# Minibinder mutations against a nuclear transport factor 2 family protein

The target is a nuclear transport factor 2 family protein from Actinomadura.

Target sequence: MHARLVRSSTRIASCCVLLAACGTHSSGSGAFNPNGATAPASQANTPAADQKAPNALPTQQVDKAVLDRYREYQRIYKQAYETNDPSTLNGIVIDPLLASITKDLNTLAAQKEVWRFTNALNPRIQGRSKDGMDVYVIDCVATIAAYRYSTTTGKRLGGGPGRARAALTVLRYSNGTWMVSDAKRGKEC

Starting minibinder: MNTKKLYLKLYDSEDEPNDLYEEDEIEIESEKELKKILEQIKSVSLSPDVKYEDGDYIINVNI

Predicted starting complex, target first:
């Protein structure tokens, strides 16, 4: 059932087009058209102060936000490999990691293969930079199973139980949000 | 020999038991493959709960 949500997610991009077509809601009137008539006020309220604020926030609040974002990254990363579609990475991954993953996905797409894998995650905060703008996450990522499939036949080409390896991940606070900027695989754990 | 389905369900140990964190459906081709998957789960200090229902395996794991 949840795998169908991934498929539905690609079709939800078409729903964004339908949103534009459905602009007949009374929110289209000036007072209730939150984008047209009042949009400047909403954008003026963006929390620009948050760009400087990781060190000003309680550590537990920052750590929760980073770990939530890391788990979101792992989910999007998995989806990107299941579809060879790097487009969803732009909201959560930045260079140099973004370029590396995109290249890997392009190679897999040229080979007409996708990966489907299941990871058990147990991340924790390893450290942070002095200015609080980088947070380091360590995780013994256990790949329970990883299988490679042909996109032309749908047949399983190989794979099996994976390995548990340390993942060292850097999250950088950029433009009001945590973005994944780097990731390294470490020793088996 | 017919392939069998393995439903791998991961639950967050800090949440309600019915909250799935991750669910995958895998076709396995032998009991040898099932055993390897169970060994991997145990090797990372997780405890799988295995059920066999109507020709399919269900593996529940609290993480």
């Amino acid at each position: 059932m949840h795998a169908r949500l991934v498929r539905s997610s690609t079709r939800i991009a078409s729903c964004c087009v339908l949103l534009a077509a459905c602009g007949t809601h009374s929110s289209g009137s000036g007072a209730f058209n939150p984008n047209g008539a009042t949009a400047p006020a909403s954008q003026a309220n963006t929390p620009a102060a948050d760009q400087k604020a990781p060190n000003a926030l309680p550590t537990q609040q920052v750590d929760k936000a980073v770990l939530d974002r890391y788990r979101e990254y792992q989910r999007i990363y998995k989806q990107a490999y299941e579809t060879n579609d790097p487009s969803t990475l732009n909201g959560i991954v930045i260079d140099p990691l973004l370029a590396s993953i995109t290249k890997d996905l392009n190679t897999l797409a040229a080979q007409k293969e996708v990966w489907r894998f299941t990871n058990a995650l147990n991340p924790r905060i390893q450290g942070r930079s002095k200015d609080g703008m980088d947070v380091y996450v360590i995780d013994c990522v256990a790949t329970i199973a990883a299988y490679r499939y042909s996109t032309t036949t749908g047949k399983r080409l190989g794979g099996g139980p994976g390995r548990a390896r340390a993942a060292l991940t850097v999250l950088r606070y950029s433009n009001g949000t945590w973005m994944v900027s780097d990731a390294k695989r470490g020793k088996e754990c | 020999m017919n392939t069998k389905k393995l439903y791998l369900k991961l639950y967050d140990s800090e949440d309600e038991p019915n909250d799935l964190y991750e669910e995958d459906e895998i076709e396995i081709e032998s009991e040898k493959e099932l055993k390897k998957i169970l060994e991997q789960i145990k090797s990372v200090s997780l405890s799988p709960d295995v059920k066999y229902e109507d020709g399919d395996y269900i593996i529940n794991v609290n993480i």

All structures and outcomes here are computed predictions, untested by experiment.

## E33W

The E33W mutant's predicted affinity probably sinks below that of the starting design, which remains the incumbent. On the binder's helix, E33 lies against target Y147, hydrogen-bonds to it and forms a salt bridge with target R156. The mutant cannot be placed reliably on the target. Losing the charge, adding a bulky ring, or both may be responsible.

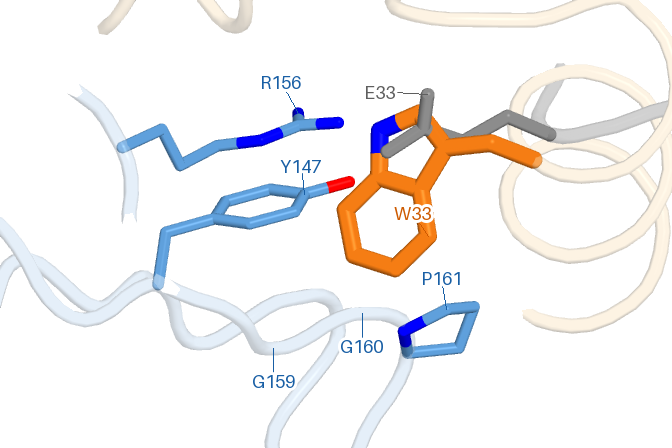
E33W laid onto the earlier pose near target Y147, R156 and P161, with the old side chain gray, the new one orange and target residues blue. In every panel, a dashed line is a polar contact in that particular model; only those that persist from model to model count as bonds in the text.

## L8K

Predicted binding after L8K is weaker, so leucine stays. L8, on the binder's first strand, rests against target T118 and I144, whereas the lysine mutant has no dependable binding arrangement. A charged group is plausibly a poor neighbour for the nonpolar I144 side chain.

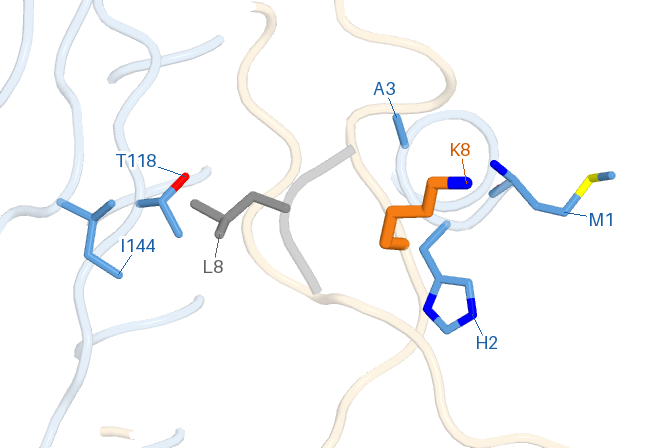
L8K laid onto the earlier pose, near target T118 and I144.

## D24E/I26F/E33S

Built from the incumbent, D24E/I26F/E33S is the weaker predicted binder and is dropped. On the binder's second strand, D24 pairs with target K78 and hydrogen-bonds to target T118, while I26 touches target Y147. The mutant lengthens the acid, enlarges the hydrophobe and removes the helix charge facing target R156. Its placement is uncertain, and no single mutation can be blamed.

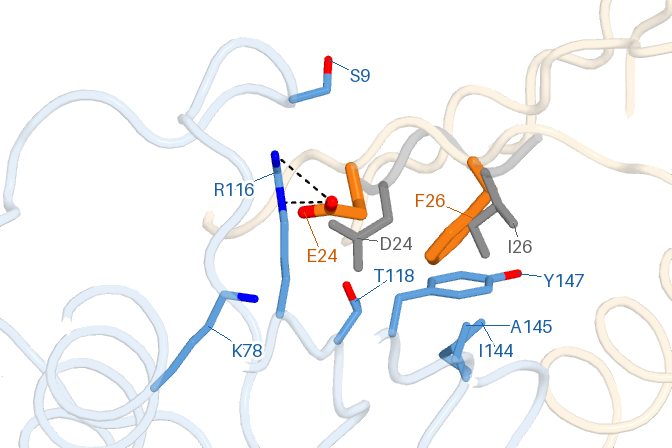
D24E and I26F with target K78, R116, T118 and Y147.

## L10F/D24E/I37S

The L10F/D24E/I37S mutant's modelled affinity probably stays level with the incumbent's, and it is not adopted. On the binder's first strand, F10 keeps leucine's contacts with target A120 and I144 and adds T118. Binder E24 still pairs with target K78 but loses the hydrogen bond to T118. In the helix, S37 hydrogen-bonds to the backbone of target I144, a residue isoleucine only grazes. The binder shifts, and gains and losses may cancel.

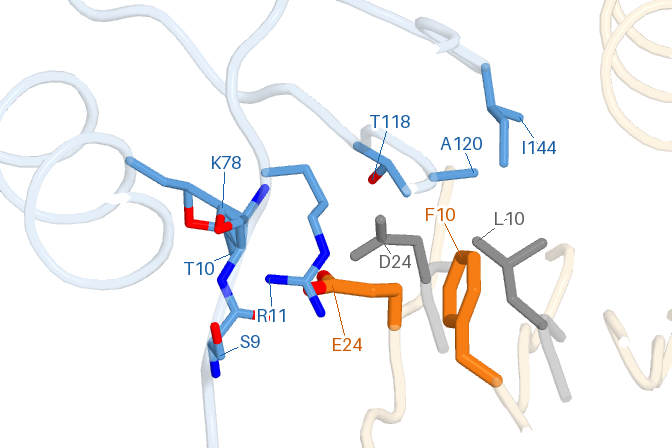
D24E and L10F with target K78, T118, A120 and I144.

## E33Y

Binding after E33Y is computed to be weaker, and the incumbent stands. Tyrosine can form hydrogen bonds but cannot replace glutamate's salt bridge to target R156, and no reliable pose emerges. Together with E33W, this suggests that the site suits an acid better than a large neutral ring.

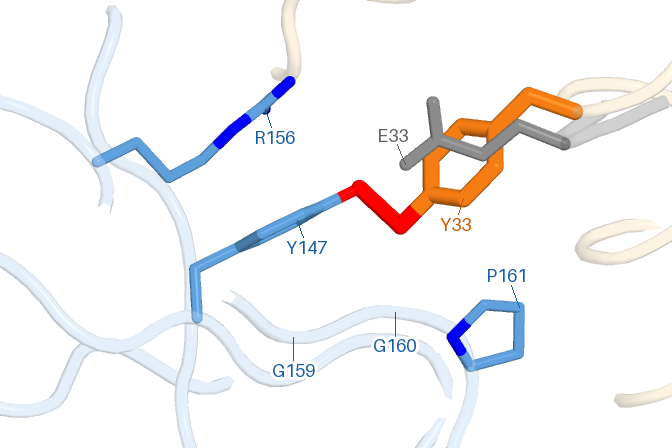
E33Y with target Y147, R156 and P161.

## E22K/E23L/I37M

E22K/E23L/I37M, made from the incumbent, is expected to be the weaker binder and is set aside. Before the change, second-strand E22 forms a salt bridge with target K78, binder E23 has no lasting contact, and binder I37 skims target I144, Y147 and P161. A lysine facing K78 could be repelled, but the mutant's pose is unresolved and the mutations are not separated.

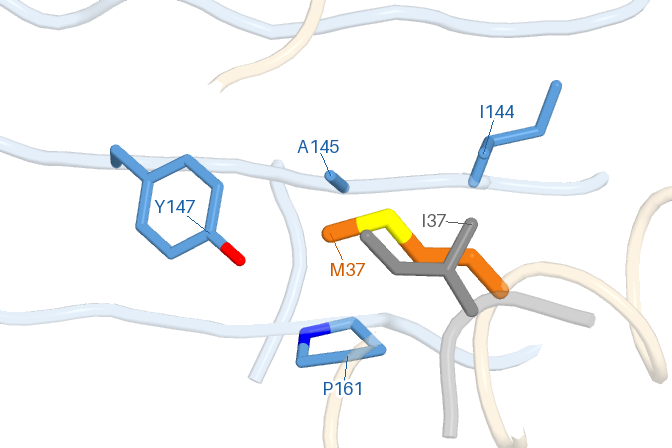
I37M with target I144, A145, Y147 and P161.

## L46Y

The L46Y mutant's predicted affinity probably rises above the incumbent's, and it becomes the new incumbent. L46, in a binder loop, only brushes target A120, and tyrosine makes no persistent target contact, so local contacts do not explain the gain.

Elsewhere, binder D12 gains a salt bridge with target R71, and binder Y21 settles against target L121. Binder I26 trades target Y147 for A145, while binder L10 leaves target I144. The benefit may be indirect, arising from how the strands meet the target.

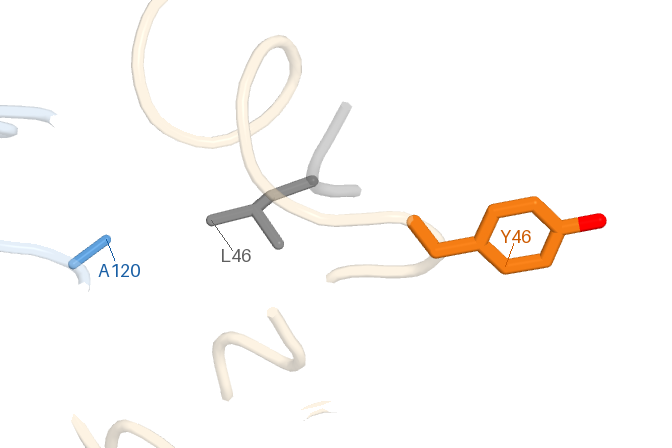
L46Y with target A120.

## E14R/Q40A/I63V

Modelled binding after E14R/Q40A/I63V is stronger, and all three mutations join L46Y in the incumbent. In a binder loop, E14 scarcely reaches target R124. The longer R14 lies against target N122 and hydrogen-bonds to it and to the P123 backbone, despite the nearby positive charges of target R71 and R124.

In the helix, A40 gives up glutamine's hydrogen bonds to the target backbone at T143 and G162, and its contact with I144, but still touches P161. Binder V63 keeps isoleucine's contacts with target A120 and N122. The arginine's hydrogen bonds are a plausible source of the gain, though no mutant isolates them.

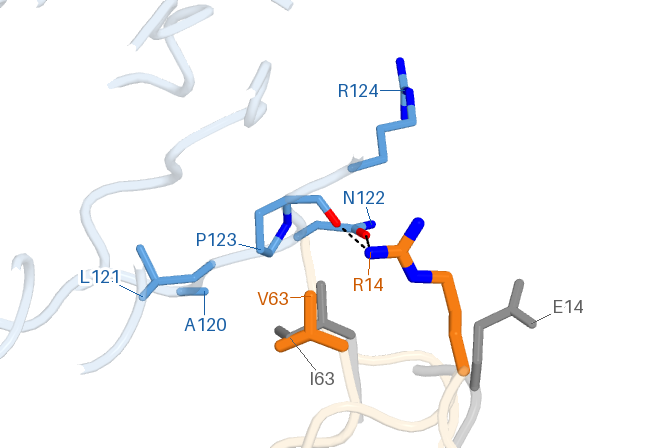
E14R and I63V with target A120, N122, P123 and R124.

## E29D

Derived from the incumbent, E29D is predicted to be neither stronger nor weaker, and is not kept. E29, in a binder loop, leans on target R156 and forms a salt bridge with it. The shorter aspartate loses the packing but retains the bridge, suggesting that the extra length adds little.

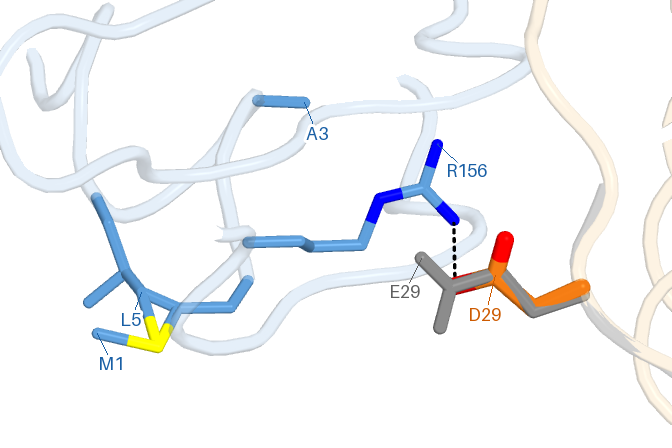
E29D with target R156.

## E27P

The E27P mutant's computed affinity probably falls below the incumbent's, so glutamate stays. This second-strand position hydrogen-bonds through its backbone to target R156 both before and after, while binder R14 loses its packing against target N122. The local contact does not explain the decline. Proline, with its restricted backbone and missing amide hydrogen, may strain the strand.

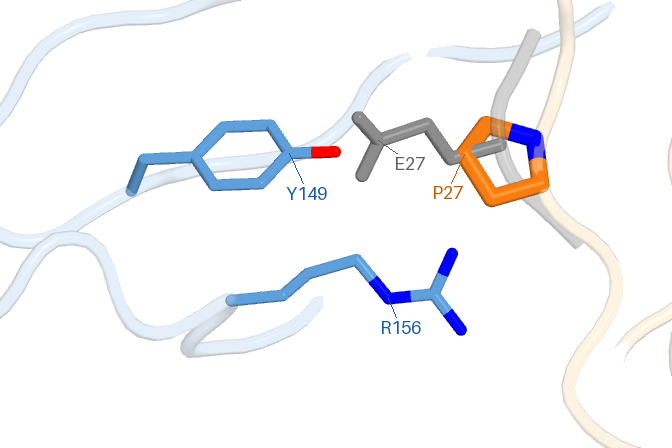
E27P with target Y149 and R156.

## K4I

Binding after K4I is predicted to be stronger, and the mutation is carried forward. Neither lysine nor isoleucine at this first-strand position holds a target contact. Elsewhere, binder I28 comes against target Y147 and binder I37 against target I144. Binder E33 lets go of Y147, and binder E27 loses its backbone bond to target R156. Isoleucine's preference for strands may help organize the binding face, though that is an inference.

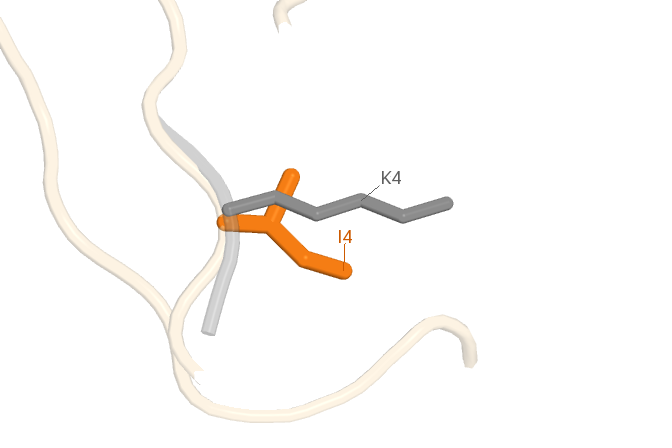
K4I, with no target residue close enough to be drawn.

## I28L/I37V/V44A

Built on the incumbent, I28L/I37V/V44A is the weaker binder in the prediction and is discarded. On the second strand, L28 preserves the contact with target Y147. In the helix, I37 fits against target I144, A145 and P161, and V44 against target A142, but their smaller replacements make only glancing contact. Binder R14 also loses its hold on target N122. Thinner hydrophobic packing is a reasonable explanation, although the individual effects are unknown.

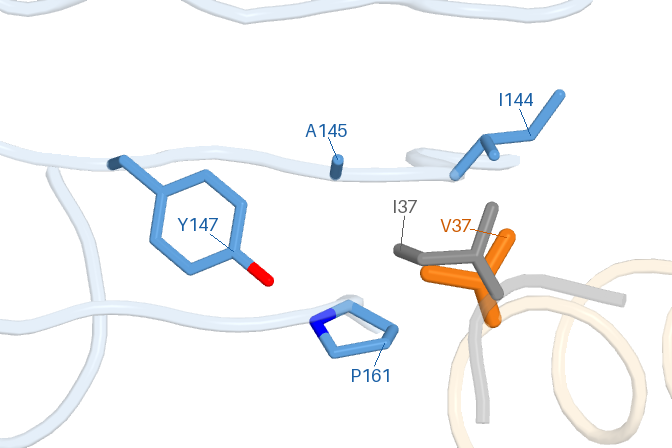
I37V with target I144, A145, Y147 and P161.

## K9R/I37V/K42E

The K9R/I37V/K42E mutant's predicted affinity probably matches that of the incumbent, which is retained. Binder positions 9, on the first strand, and 42, on the helix, have no stable target contact in either form. Binder V37 keeps target P161 but loses I144 and A145. Meanwhile, binder E33 regains target Y147, and binder E27 its backbone bond to target R156. Valine is tolerated in this combination, hinting that I37V alone does not account for the preceding decline.

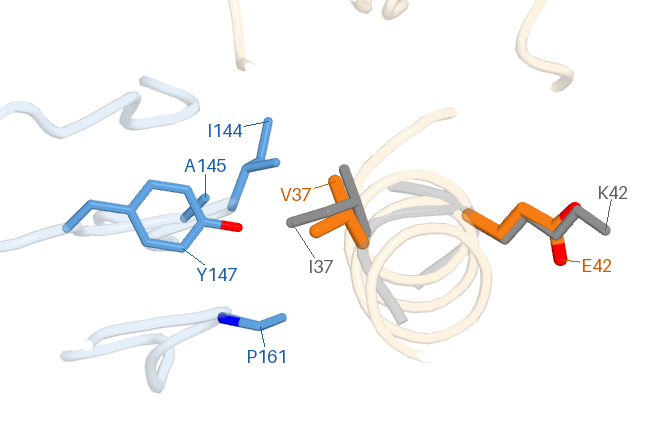
I37V and K42E with target I144, A145, Y147 and P161.

## K9R/E29D/I37V

Computed binding after K9R/E29D/I37V is about the same, leaving the incumbent in place. Binder R9 again finds no lasting partner, and V37 keeps only target P161. Binder D29 now hardly reaches target R156, and binder E33 also loses its salt bridge there. Restored contacts from the binder's E27 backbone to R156 and from E33 to target Y147 may compensate, which suggests that this patch can be engaged in several ways.

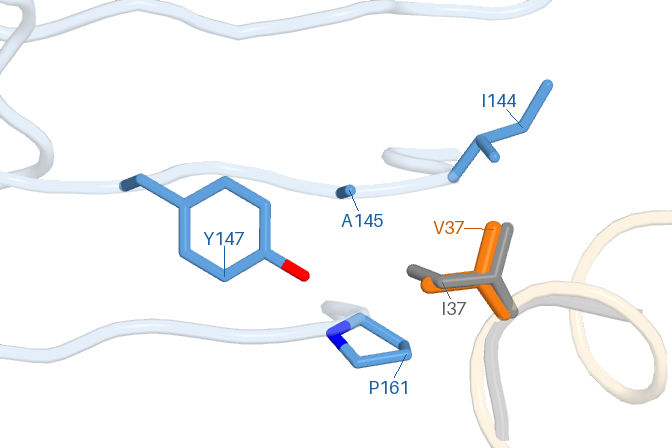
I37V beside target I144, A145, Y147 and P161.

## L8K in the current incumbent

Made from the current incumbent, L8K is by far the weaker predicted binder and is rejected. Leucine's nonpolar contact with target I144 gives way to a hydrogen bond from lysine to the target's N119 backbone. The binder shifts, breaking the salt bridge from its D12 to target R71 and the hydrogen bond from its R14 to target N122. The declines in both backgrounds suggest that a hydrophobe at position 8 helps seat the binder.

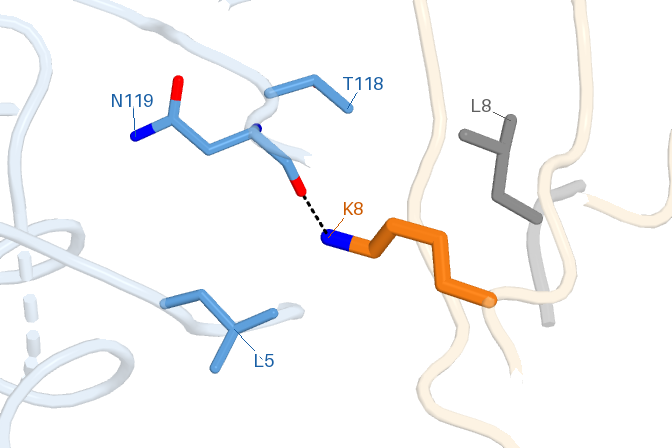
L8K with the old binder laid onto the new pose, near target T118 and N119.

## D49E

The D49E mutant's expected affinity probably stays level with the incumbent's, and aspartate remains. Neither acid at this position on the binder's third strand engages the target consistently. Little change is unsurprising when the charge is conserved and no contact is at stake.

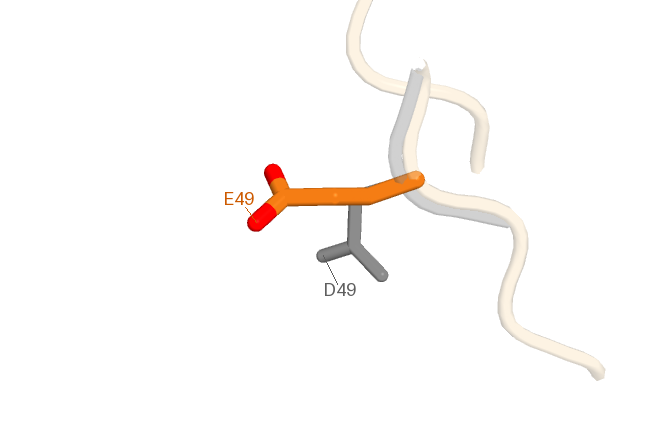
D49E with the old binder laid onto the new pose and no target residue near enough to be drawn.

## D12Q/D24F/I26W

Predicted binding after D12Q/D24F/I26W is far weaker, and none of the mutations is kept. On the first strand, Q12 touches and hydrogen-bonds to target R71 but cannot keep aspartate's salt bridge. Binder D24 pairs with target K78 and R116 and hydrogen-bonds to T118, whereas F24 merely rests on R116. Binder W26 keeps target A145 and exchanges T118 for Y147.

Removing acids that face basic target residues is a likely cost. The large rings may also disturb the fit, since binder Y21, I28 and I37 all lose contacts. These effects cannot be separated here.

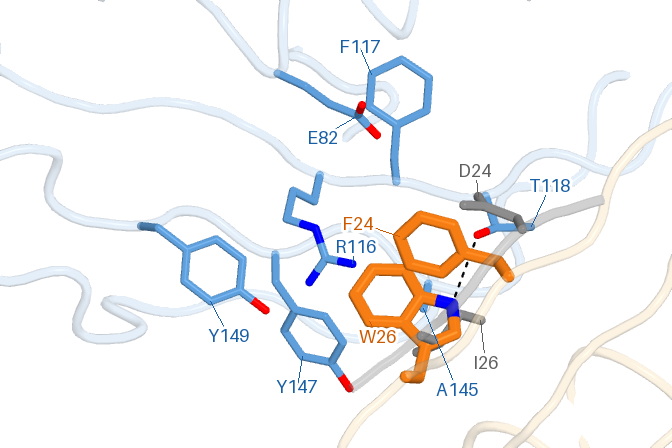
D24F and I26W with target R116, T118, A145 and Y147.

## D12L

D12L, built from the incumbent, is modelled as the weaker binder, so aspartate stays. Leucine forfeits the salt bridge with target R71 and only skims R71, L121 and N122. Nearby binder R14 also loses its hydrogen bond and packing with target N122. This single mutation suggests that the acid both holds R71 and helps R14 settle in a positively charged neighbourhood.

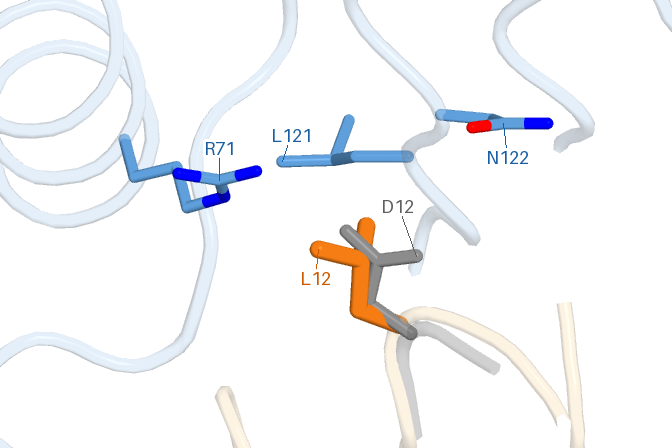
D12L with target R71, L121 and N122.

## K4I/E14R/Q40A/L46Y/I63V

The best design overall carries K4I/E14R/Q40A/L46Y/I63V. It is predicted to bind far better than the starting design, and its interface is modelled with confidence.

Final sequence: MNTIKLYLKLYDSRDEPNDLYEEDEIEIESEKELKKILEAIKSVSYSPDVKYEDGDYIINVNV

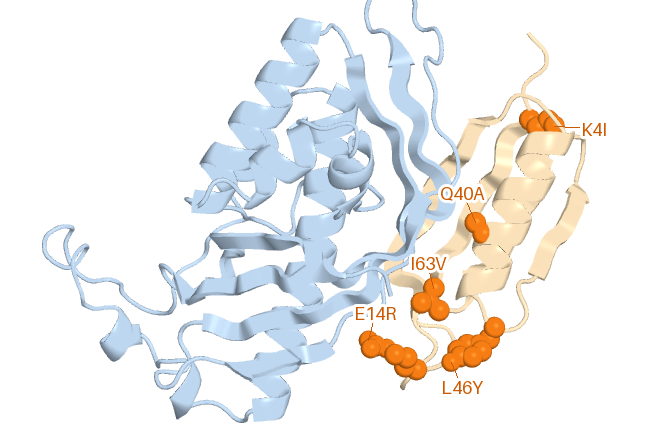
The whole final complex, with the target pale blue, the binder pale orange and side chains that differ from the start as orange spheres.

## What this target wants from a binder

The predictions favor aliphatic side chains over the target's nonpolar patch. Binder L8, I37 and I41 cover target I144, binder I26 meets target T118 and A145, and binder I28 meets target Y147. Along the helix, V44 rests on target A142, while K36, I37 and A40 lie against target P161.

Around this patch, they favor acids opposite basic residues: binder D12 at target R71, binder D24 at target K78 and R116, and binder E29 and E33 at target R156, where the exact pairing appears flexible. The target's L121 to P123 loop takes hydrogen bonds from binder R14 and Y21, with binder V63 alongside. Isoleucine at binder position 4 and tyrosine at 46 are also favored, apparently through indirect effects.

The predictions argue against lysine at binder position 8, leucine in place of D12, proline at 27 and large aromatic rings at 33. With less certainty, because the mutations come in groups, they also disfavor aromatic rings at 24 and 26, a charge reversal at 22, and shrinking 37 and 44 together.